# Nanobody edits against YbaQ

The target is YbaQ, a putative bacterial HTH-type transcriptional regulator.

Target sequence: MTAYIPPKHPGAILLEKFLIPLGITQLVLSKDVNIPLRRINEICRGKRSMTPETAFRLAIYFQMSPEVWLVMQHRYELELIKQKDAVRLKREVRPFSGVIGDIAACYQ

Starting nanobody, numbered sequentially along the chain: QVQLQESGGGLVQPGGSLRLSCTASESIAHIFLMGWYRQISGKERELVARIMLRFDKTDYSDSVKGRFTITRDNTKNTVYLQMNSLKRGDTAVYYCNALVFENGDFDFIWGQGTQVTVSS

Predicted complex (target, then binder):
């Protein structure tokens, strides 16, 4: 399998693009956002999802929109589905045909 | 996609000054972090200066503190690097970068670089 790129957990983005470049330890982050250190560590290791409350706390800390953290979390989860389940789901789901039913008959 | 364009490089004598500019193709008001890195020939790219735009907070490598200043102008979507008291060791390709949120992800993007040569 050449050119495989695993999906990036938002915790890895937090660690690699924010904490490490800015010299912020997980302990300092934990204290400043009031989230237990173990939870911060699990997020950074990709073992725990970012919840809306966590996203909001991070958004206050970094002065950014809380939605960016949630978008990254959902993108990560959708990419996992694409890699593991897409063939099965395409088989299980019948696309809308594009044919619109008779609206007048529906009101009878 | 955000693109970065550097300008202002050139040849200068030791003790001289240059001002580098980095212009973003979109507003920098929503960019978290912009900065300048340099690559001295035969070495890895190293941080020179950066600015956390929301906090208006700057950070400099020890080798340039007191000589270089990073500033920004949001109306021109531009970050500047004023380089004073230049030394031969400052000769490098200088790259602008930014941490940008696009397509559901944060990535560092880079300009193409501008050459600064300090030589008599």
């Amino acid at each position: 399998m050449t050119a495989y790129i695993p999906p990036k957990h938002p915790g890895a983005i937090l660690l690699e693009k924010f904490l490490i470049p800015l010299g912020i330890t997980q302990l300092v982050l934990s204290k400043d956002v009031n989230i237990p250190l173990r939870r911060i560590n699990e997020i950074c290791r990709g073992k725990r999802s970012m919840t809306p409350e966590t996203a909001f706390r991070l958004a206050i800390y970094f002065q950014m929109s809380p939605e960016v953290w949630l978008v990254m979390q959902h993108r990560y989860e959708l990419e996992l589905i694409k890699q593991k389940d897409a063939v099965r789901l395409k088989r299980e789901v019948r696309p809308f045909s594009g044919v619109i039913g008779d609206i007048a008959a529906c009101y009878q | 996609q955000v693109q970065l364009q550097e300008s202002g490089g050139g040849l200068v004598q030791p003790g001289g000054s240059l001002r580098l500019s980095c212009t973003a193709s979109e507003s920098i008001a929503h960019i978290f972090l912009m900065g300048w890195y340099r690559q001295i020939s035969g070495k890895e790219r190293e941080l020179v200066a950066r600015i956390m735009l929301r906090f208006d907070k700057t950070d400099y490598s020890d080798s340039v503190k007191g000589r270089f200043t990073i500033t920004r102008d949001n109306t021109k979507n531009t970050v500047y690097l004023q380089m004073n008291s230049l030394k031969r060791g400052d000769t490098a390709v200088y790259y602008c970068n930014a941490l940008v949120f696009e397509n559901g992800d944060f990535d560092f993007i880079w300009g193409q670089g501008t050459q600064v040569t300090v030589s008599s």

All structures and binding effects here are computed estimates, untested by experiment.

## Step 1: Lys57Thr

Note re Lys57Thr: it lowers predicted affinity relative to the starting design, our first reference. The binder's Lys57, in CDR2, has no steady target contact, and the variant cannot be placed confidently, so the contacts offer no explanation.

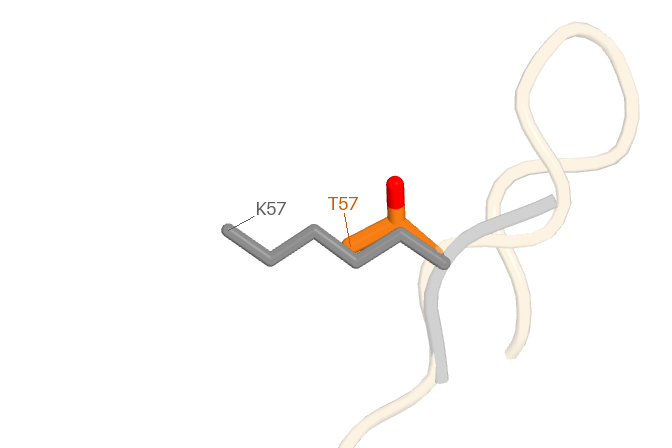
Lys57Thr laid onto the earlier pose, old side chain gray and new orange, with no target residue (blue in these close-ups) near enough to draw. Each close-up shows one of several predicted models, with close polar atoms joined by dashes; a bond that most other predictions lack is treated as absent in the text.

## Step 2: Phe101Met, Glu102Asp, Phe106Tyr

The Phe101Met, Glu102Asp, Phe106Tyr variant is predicted to engage the target far less strongly than the reference. In CDR3, Phe101 rests on the target's Val68 and Met72, Phe106 sits among Ile13, Phe18, Met64, Val68 and Met72, and Glu102 makes no steady contact. Tyrosine's hydroxyl may suit that greasy pocket poorly, but the new pose is uncertain and no edit is isolated.

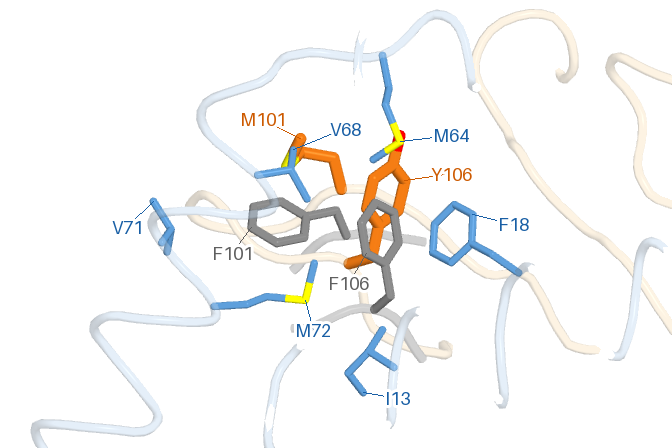
Phe106Tyr and Phe101Met with target Ile13, Phe18, Met64, Val68, Val71 and Met72.

## Step 3: Phe32Val, Gly104Asn, Asp105Lys

Now, when it comes to Phe32Val, Gly104Asn and Asp105Lys, modeled binding gets much worse. Phe32 in CDR1 lies against the target's Phe18, Leu22, Phe62 and Met64, while Gly104 and Asp105 in CDR3 only graze the area around Met72 and Arg75. No reliable pose emerges, though a lysine near the target's positive Arg75 is one plausible problem.

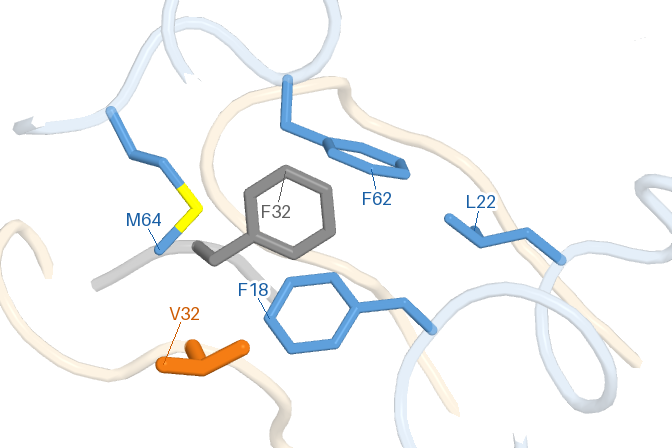
Phe32Val with target Phe18, Leu22, Phe62 and Met64.

## Step 4: Leu33Met

On this prediction, Leu33Met would make binding weaker. Leu33 in CDR1 has no lasting target contact to lose, and the variant's placement is uncertain, leaving the drop unexplained.

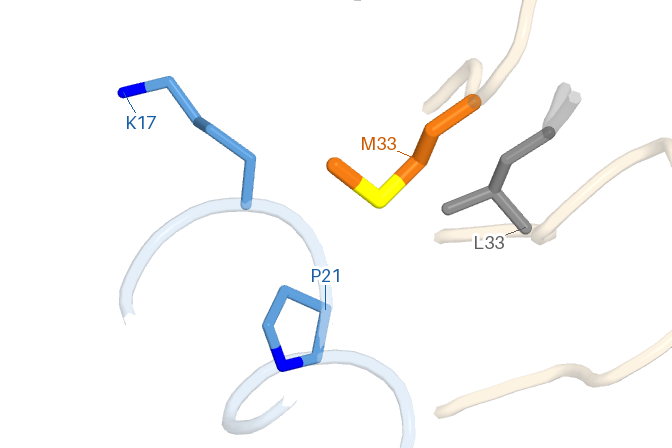
Leu33Met with target Lys17 and Pro21.

## Step 5: Asp107Ser

Note re Asp107Ser: computed affinity falls. Asp107 in CDR3 forms a salt bridge with the target's Lys17, which neutral serine cannot reproduce. That is the likely cost, although there is no trustworthy pose to confirm it.

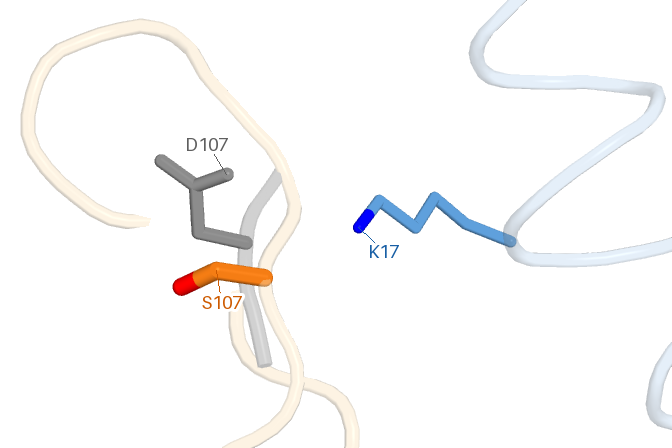
Asp107Ser with target Lys17.

## Step 6: Phe32Val, Leu99Tyr, Phe106Tyr

With Phe32Val, Leu99Tyr and Phe106Tyr, the binder is expected to hold the target far less strongly. Leu99 in CDR3 leans on the target's Lys17 and Phe18, and both replaced phenylalanines also touch Phe18. Reshaping them all may disrupt the fit around that ring, but the model settles on no clear arrangement and cannot apportion blame.

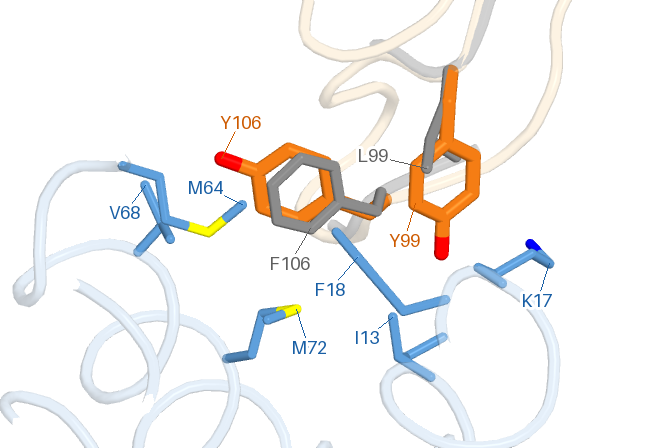
Phe106Tyr and Leu99Tyr laid onto the earlier pose, with target Ile13, Lys17, Phe18, Met64, Val68 and Met72.

## Step 7: Phe55Lys

As for Phe55Lys, predicted binding stays about where it was. Phe55 in CDR2 covers the target's Phe62 and Gln63. Lysine keeps the Gln63 contact and trades Phe62 for a hydrogen bond to the Tyr61 backbone, suggesting the ring is dispensable. The starting design remains the reference.

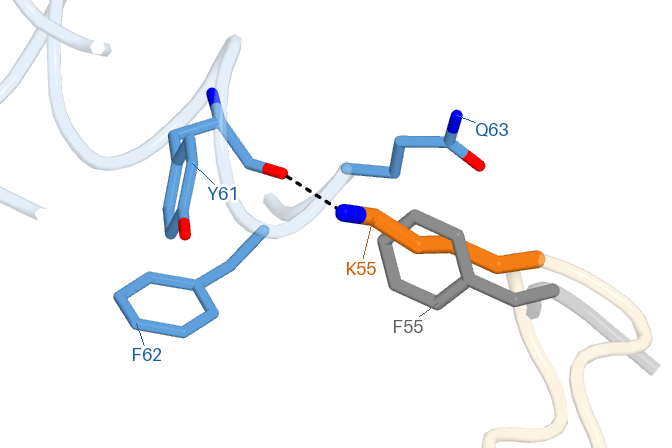
Phe55Lys with target Tyr61, Phe62 and Gln63.

## Step 8: Leu33Met, Asp56Gly, Gly104Phe

On this prediction, Leu33Met, Asp56Gly and Gly104Phe together would make binding stronger. Where Gly104 only brushed the target, Phe104 lies against Val71 and Arg75, and Met33 now reaches Leu22. Position 56 in CDR2 has no steady contact either way.

Nearby, the binder's Asp105 gains a salt bridge to target Lys8 and a contact with Ile13, while its Asn103 loses a backbone hydrogen bond to Arg75. The added ring plausibly buries more surface, but the credit belongs to the set, especially as Leu33Met alone fared worse. All three edits enter the reference.

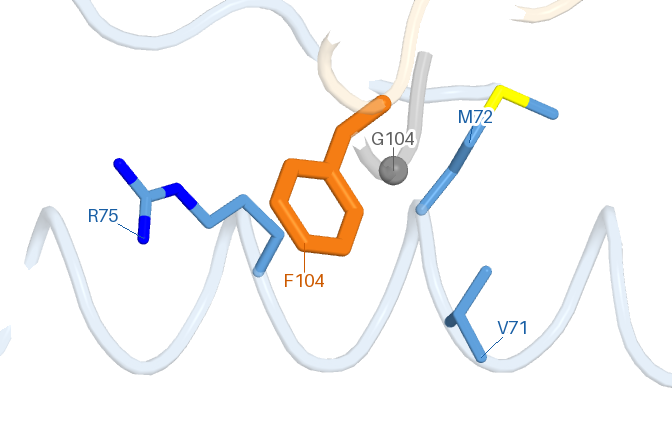
Gly104Phe with target Val71, Met72 and Arg75.

## Step 9: Phe108Trp

Note re Phe108Trp: it greatly improves predicted affinity. Phe108 in CDR3 rests on the target's Lys17 and Pro21. Tryptophan keeps Pro21, extends to Leu22 and hydrogen-bonds to the Lys17 backbone.

Indole offers both a broader face and an NH donor, which probably explains the gain despite the binder's Arg50 leaving Leu22 and its Phe101 leaving Val71. Trp108 is carried forward.

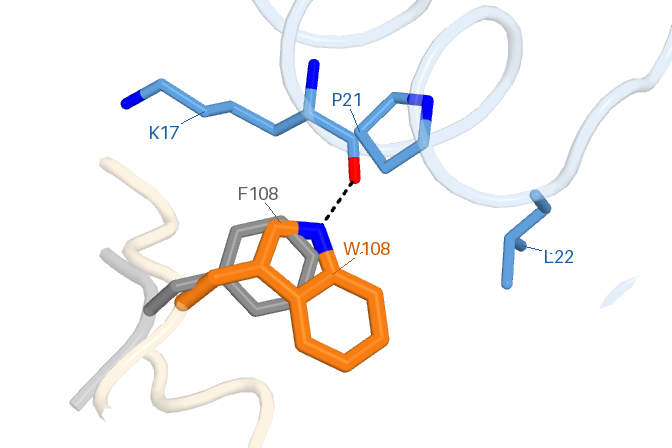
Phe108Trp with target Lys17, Pro21 and Leu22.

## Step 10: Phe55Ser, Phe101Tyr, Asp105Glu

The Phe55Ser, Phe101Tyr, Asp105Glu variant engages the target less strongly than the reference in the model. Ser55 swaps packing on the target's Gln63 for a hydrogen bond, and Tyr101 keeps Val68 but loses Met72. Asp105 pairs with Lys8 and Lys17 and touches Ile13, whereas Glu105 merely skims Lys8. The lost salt bridges are a likely cause, hinting that the acid's length matters as well as its charge.

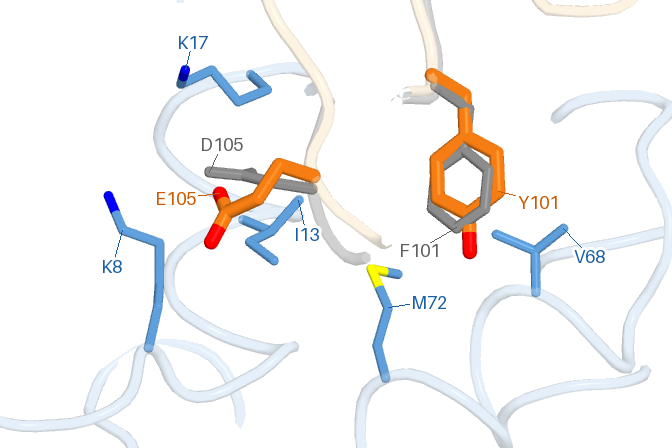
Asp105Glu and Phe101Tyr with target Lys8, Ile13, Lys17, Val68 and Met72.

## Step 11: Arg54Phe, Phe101Val, Phe106Gly

Now, with Arg54Phe, Phe101Val and Phe106Gly, computed binding gets far worse. Arg54 in CDR2 touches the target's Met64, while Phe101 and Phe106 share its Val68 and Met72. Shrinking one ring and removing the other presumably leaves that hydrophobic patch unfilled, though the variant has no dependable pose.

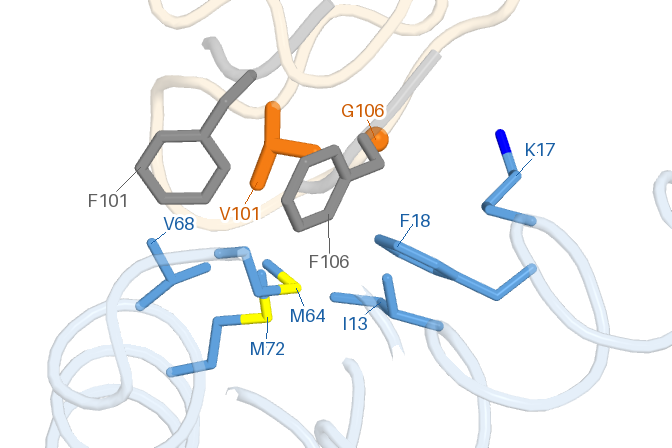
Phe106Gly and Phe101Val with target Ile13, Lys17, Phe18, Met64, Val68 and Met72.

## Step 12: Phe32Trp, Asp105Ala, Phe106Gly

On this prediction, Phe32Trp, Asp105Ala and Phe106Gly would make binding much weaker. Alanine cannot pair with the target's lysines, glycine cannot fill the pocket Phe106 occupies, and tryptophan adds bulk where Phe32 now touches only Met64. Any of these could contribute, and the complex is too uncertain to say which.

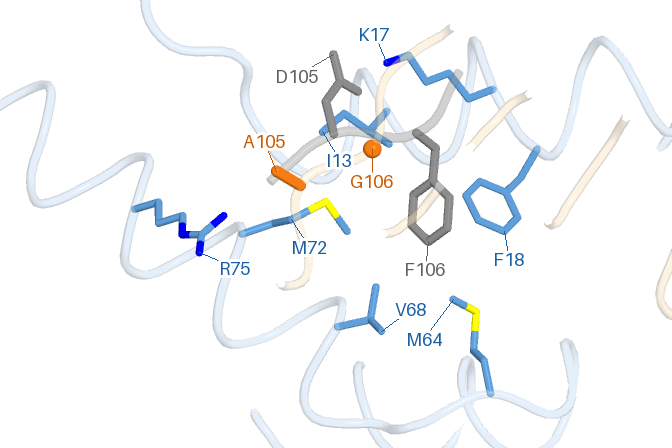
Phe106Gly and Asp105Ala with target Ile13, Lys17, Phe18, Met64, Val68, Met72 and Arg75.

## Step 13: Leu99Ile

Note re Leu99Ile: predicted affinity drops sharply. Leu99 sits against the target's Phe18, but Ile99 keeps no steady contact. The two are equally large and similarly greasy, so shape is the likely issue: isoleucine branches closer to the backbone.

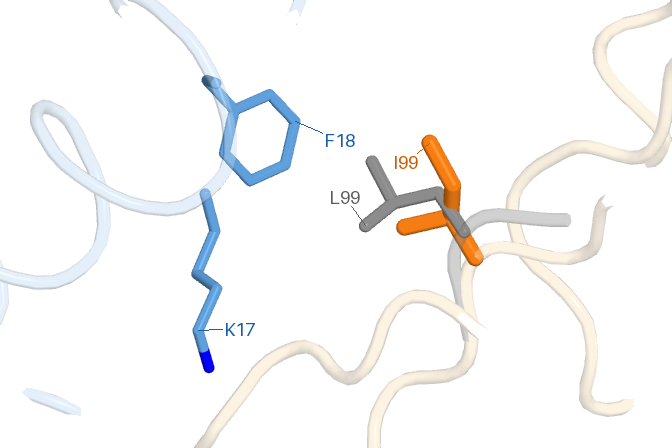
Leu99Ile with target Lys17 and Phe18.

## Step 14: Phe32Val

The Phe32Val variant is predicted to engage the target more strongly than the reference. Valine keeps phenylalanine's contact with the target's Met64. Meanwhile, in CDR2, Met52 gains contacts with target Phe62 and Gln63, and Arg54 with Gln63, so the smaller residue may let that loop settle closer.

The earlier losses involving Phe32Val came with other edits and on a different background. Val32 is carried forward.

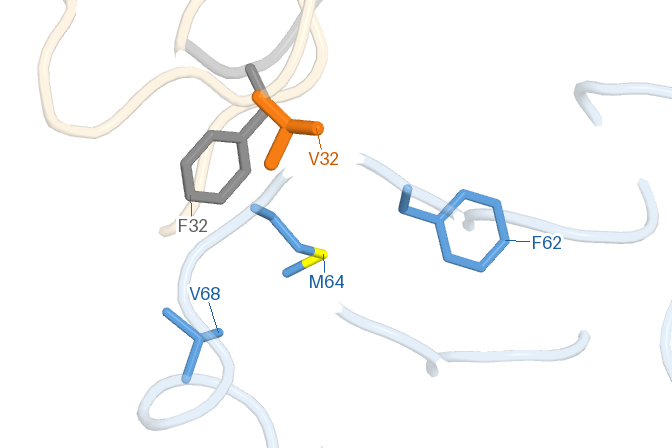
Phe32Val with target Phe62, Met64 and Val68.

## Step 15: Phe55Gly

When it comes to Phe55Gly, modeled binding is essentially unchanged. Both residues only brush the target's Gln63, and the binder's Lys57 picks up a backbone hydrogen bond to it. As with Phe55Lys, the ring seems to contribute little. The reference keeps Phe55.

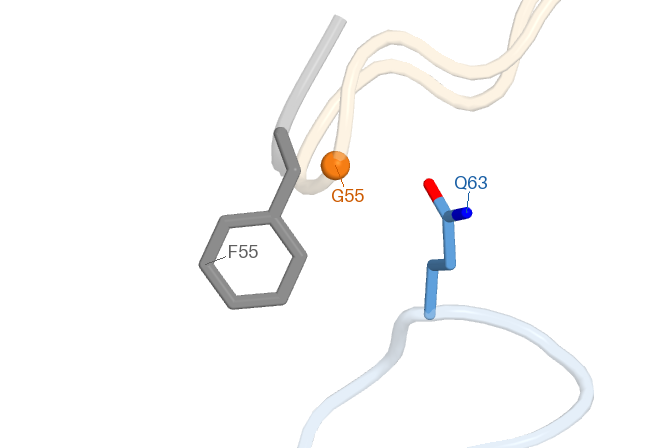
Phe55Gly with target Gln63.

## Step 16: Ile28Phe, Lys57Thr, Glu102Ser

On this prediction, Ile28Phe, Lys57Thr and Glu102Ser would make binding stronger. Lys57 by now leans on the target's Gln63, and Thr57 replaces that contact with a hydrogen bond. Positions 28 in CDR1 and 102 in CDR3 make no steady contact before or after.

Lys57Thr fared worse when position 57 had no partner, so its value may depend on CDR2 sitting close, though it is not isolated here. All three edits are kept.

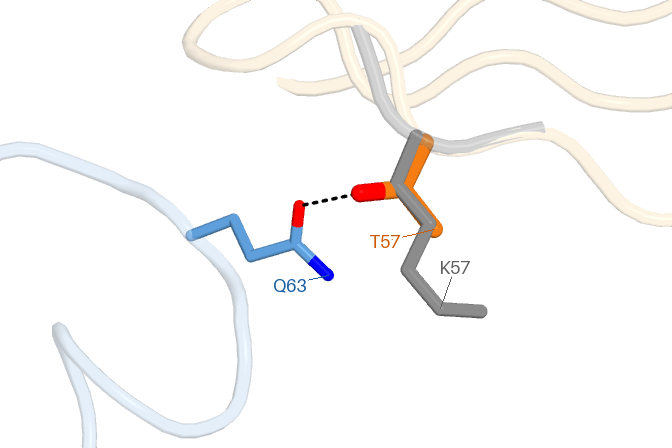
Lys57Thr with target Gln63.

## The best design

The best design carries Ile28Phe, Phe32Val, Leu33Met, Asp56Gly, Lys57Thr, Glu102Ser, Gly104Phe and Phe108Trp. It has a confidently modeled interface and is predicted to bind far better than the start.

Final sequence: QVQLQESGGGLVQPGGSLRLSCTASESFAHIVMMGWYRQISGKERELVARIMLRFGTTDYSDSVKGRFTITRDNTKNTVYLQMNSLKRGDTAVYYCNALVFSNFDFDWIWGQGTQVTVSS

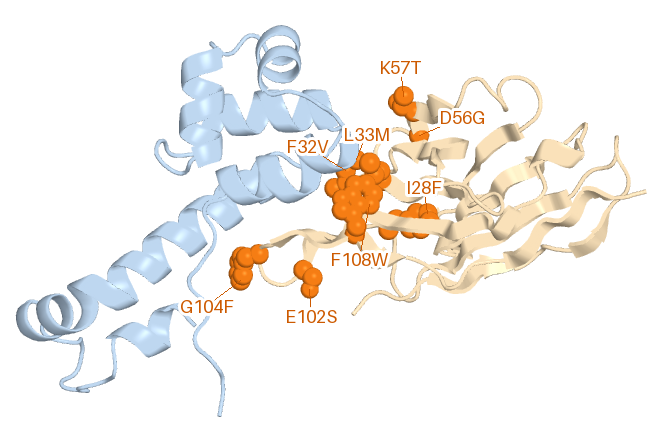
The final complex, target pale blue and binder pale orange, with side chains that differ from the start as orange spheres.

## What this target wants

The predictions favor a hydrophobic CDR3 core: Phe106 among the target's Ile13, Phe18, Met64, Val68 and Met72, Phe101 on Val68 and Met72, and Phe104 on Val71 and Arg75. Single edits most clearly support Leu99 against target Phe18, and Trp108 across Pro21 and Leu22 with its hydrogen bond to the Lys17 backbone.

Beside that core, they favor aspartates at binder positions 105 and 107, facing the target's Lys8 and Lys17. In the final setting, they also favor a compact Val32 on target Met64, Met33 on Leu22 and a hydrogen-bonding Thr57 at Gln63, while position 55 is tolerant.

They argue against isoleucine at 99 and losing the charge at 107. Replacing Phe101, Asp105 or Phe106 also looks risky, although those edits were only tried in combinations.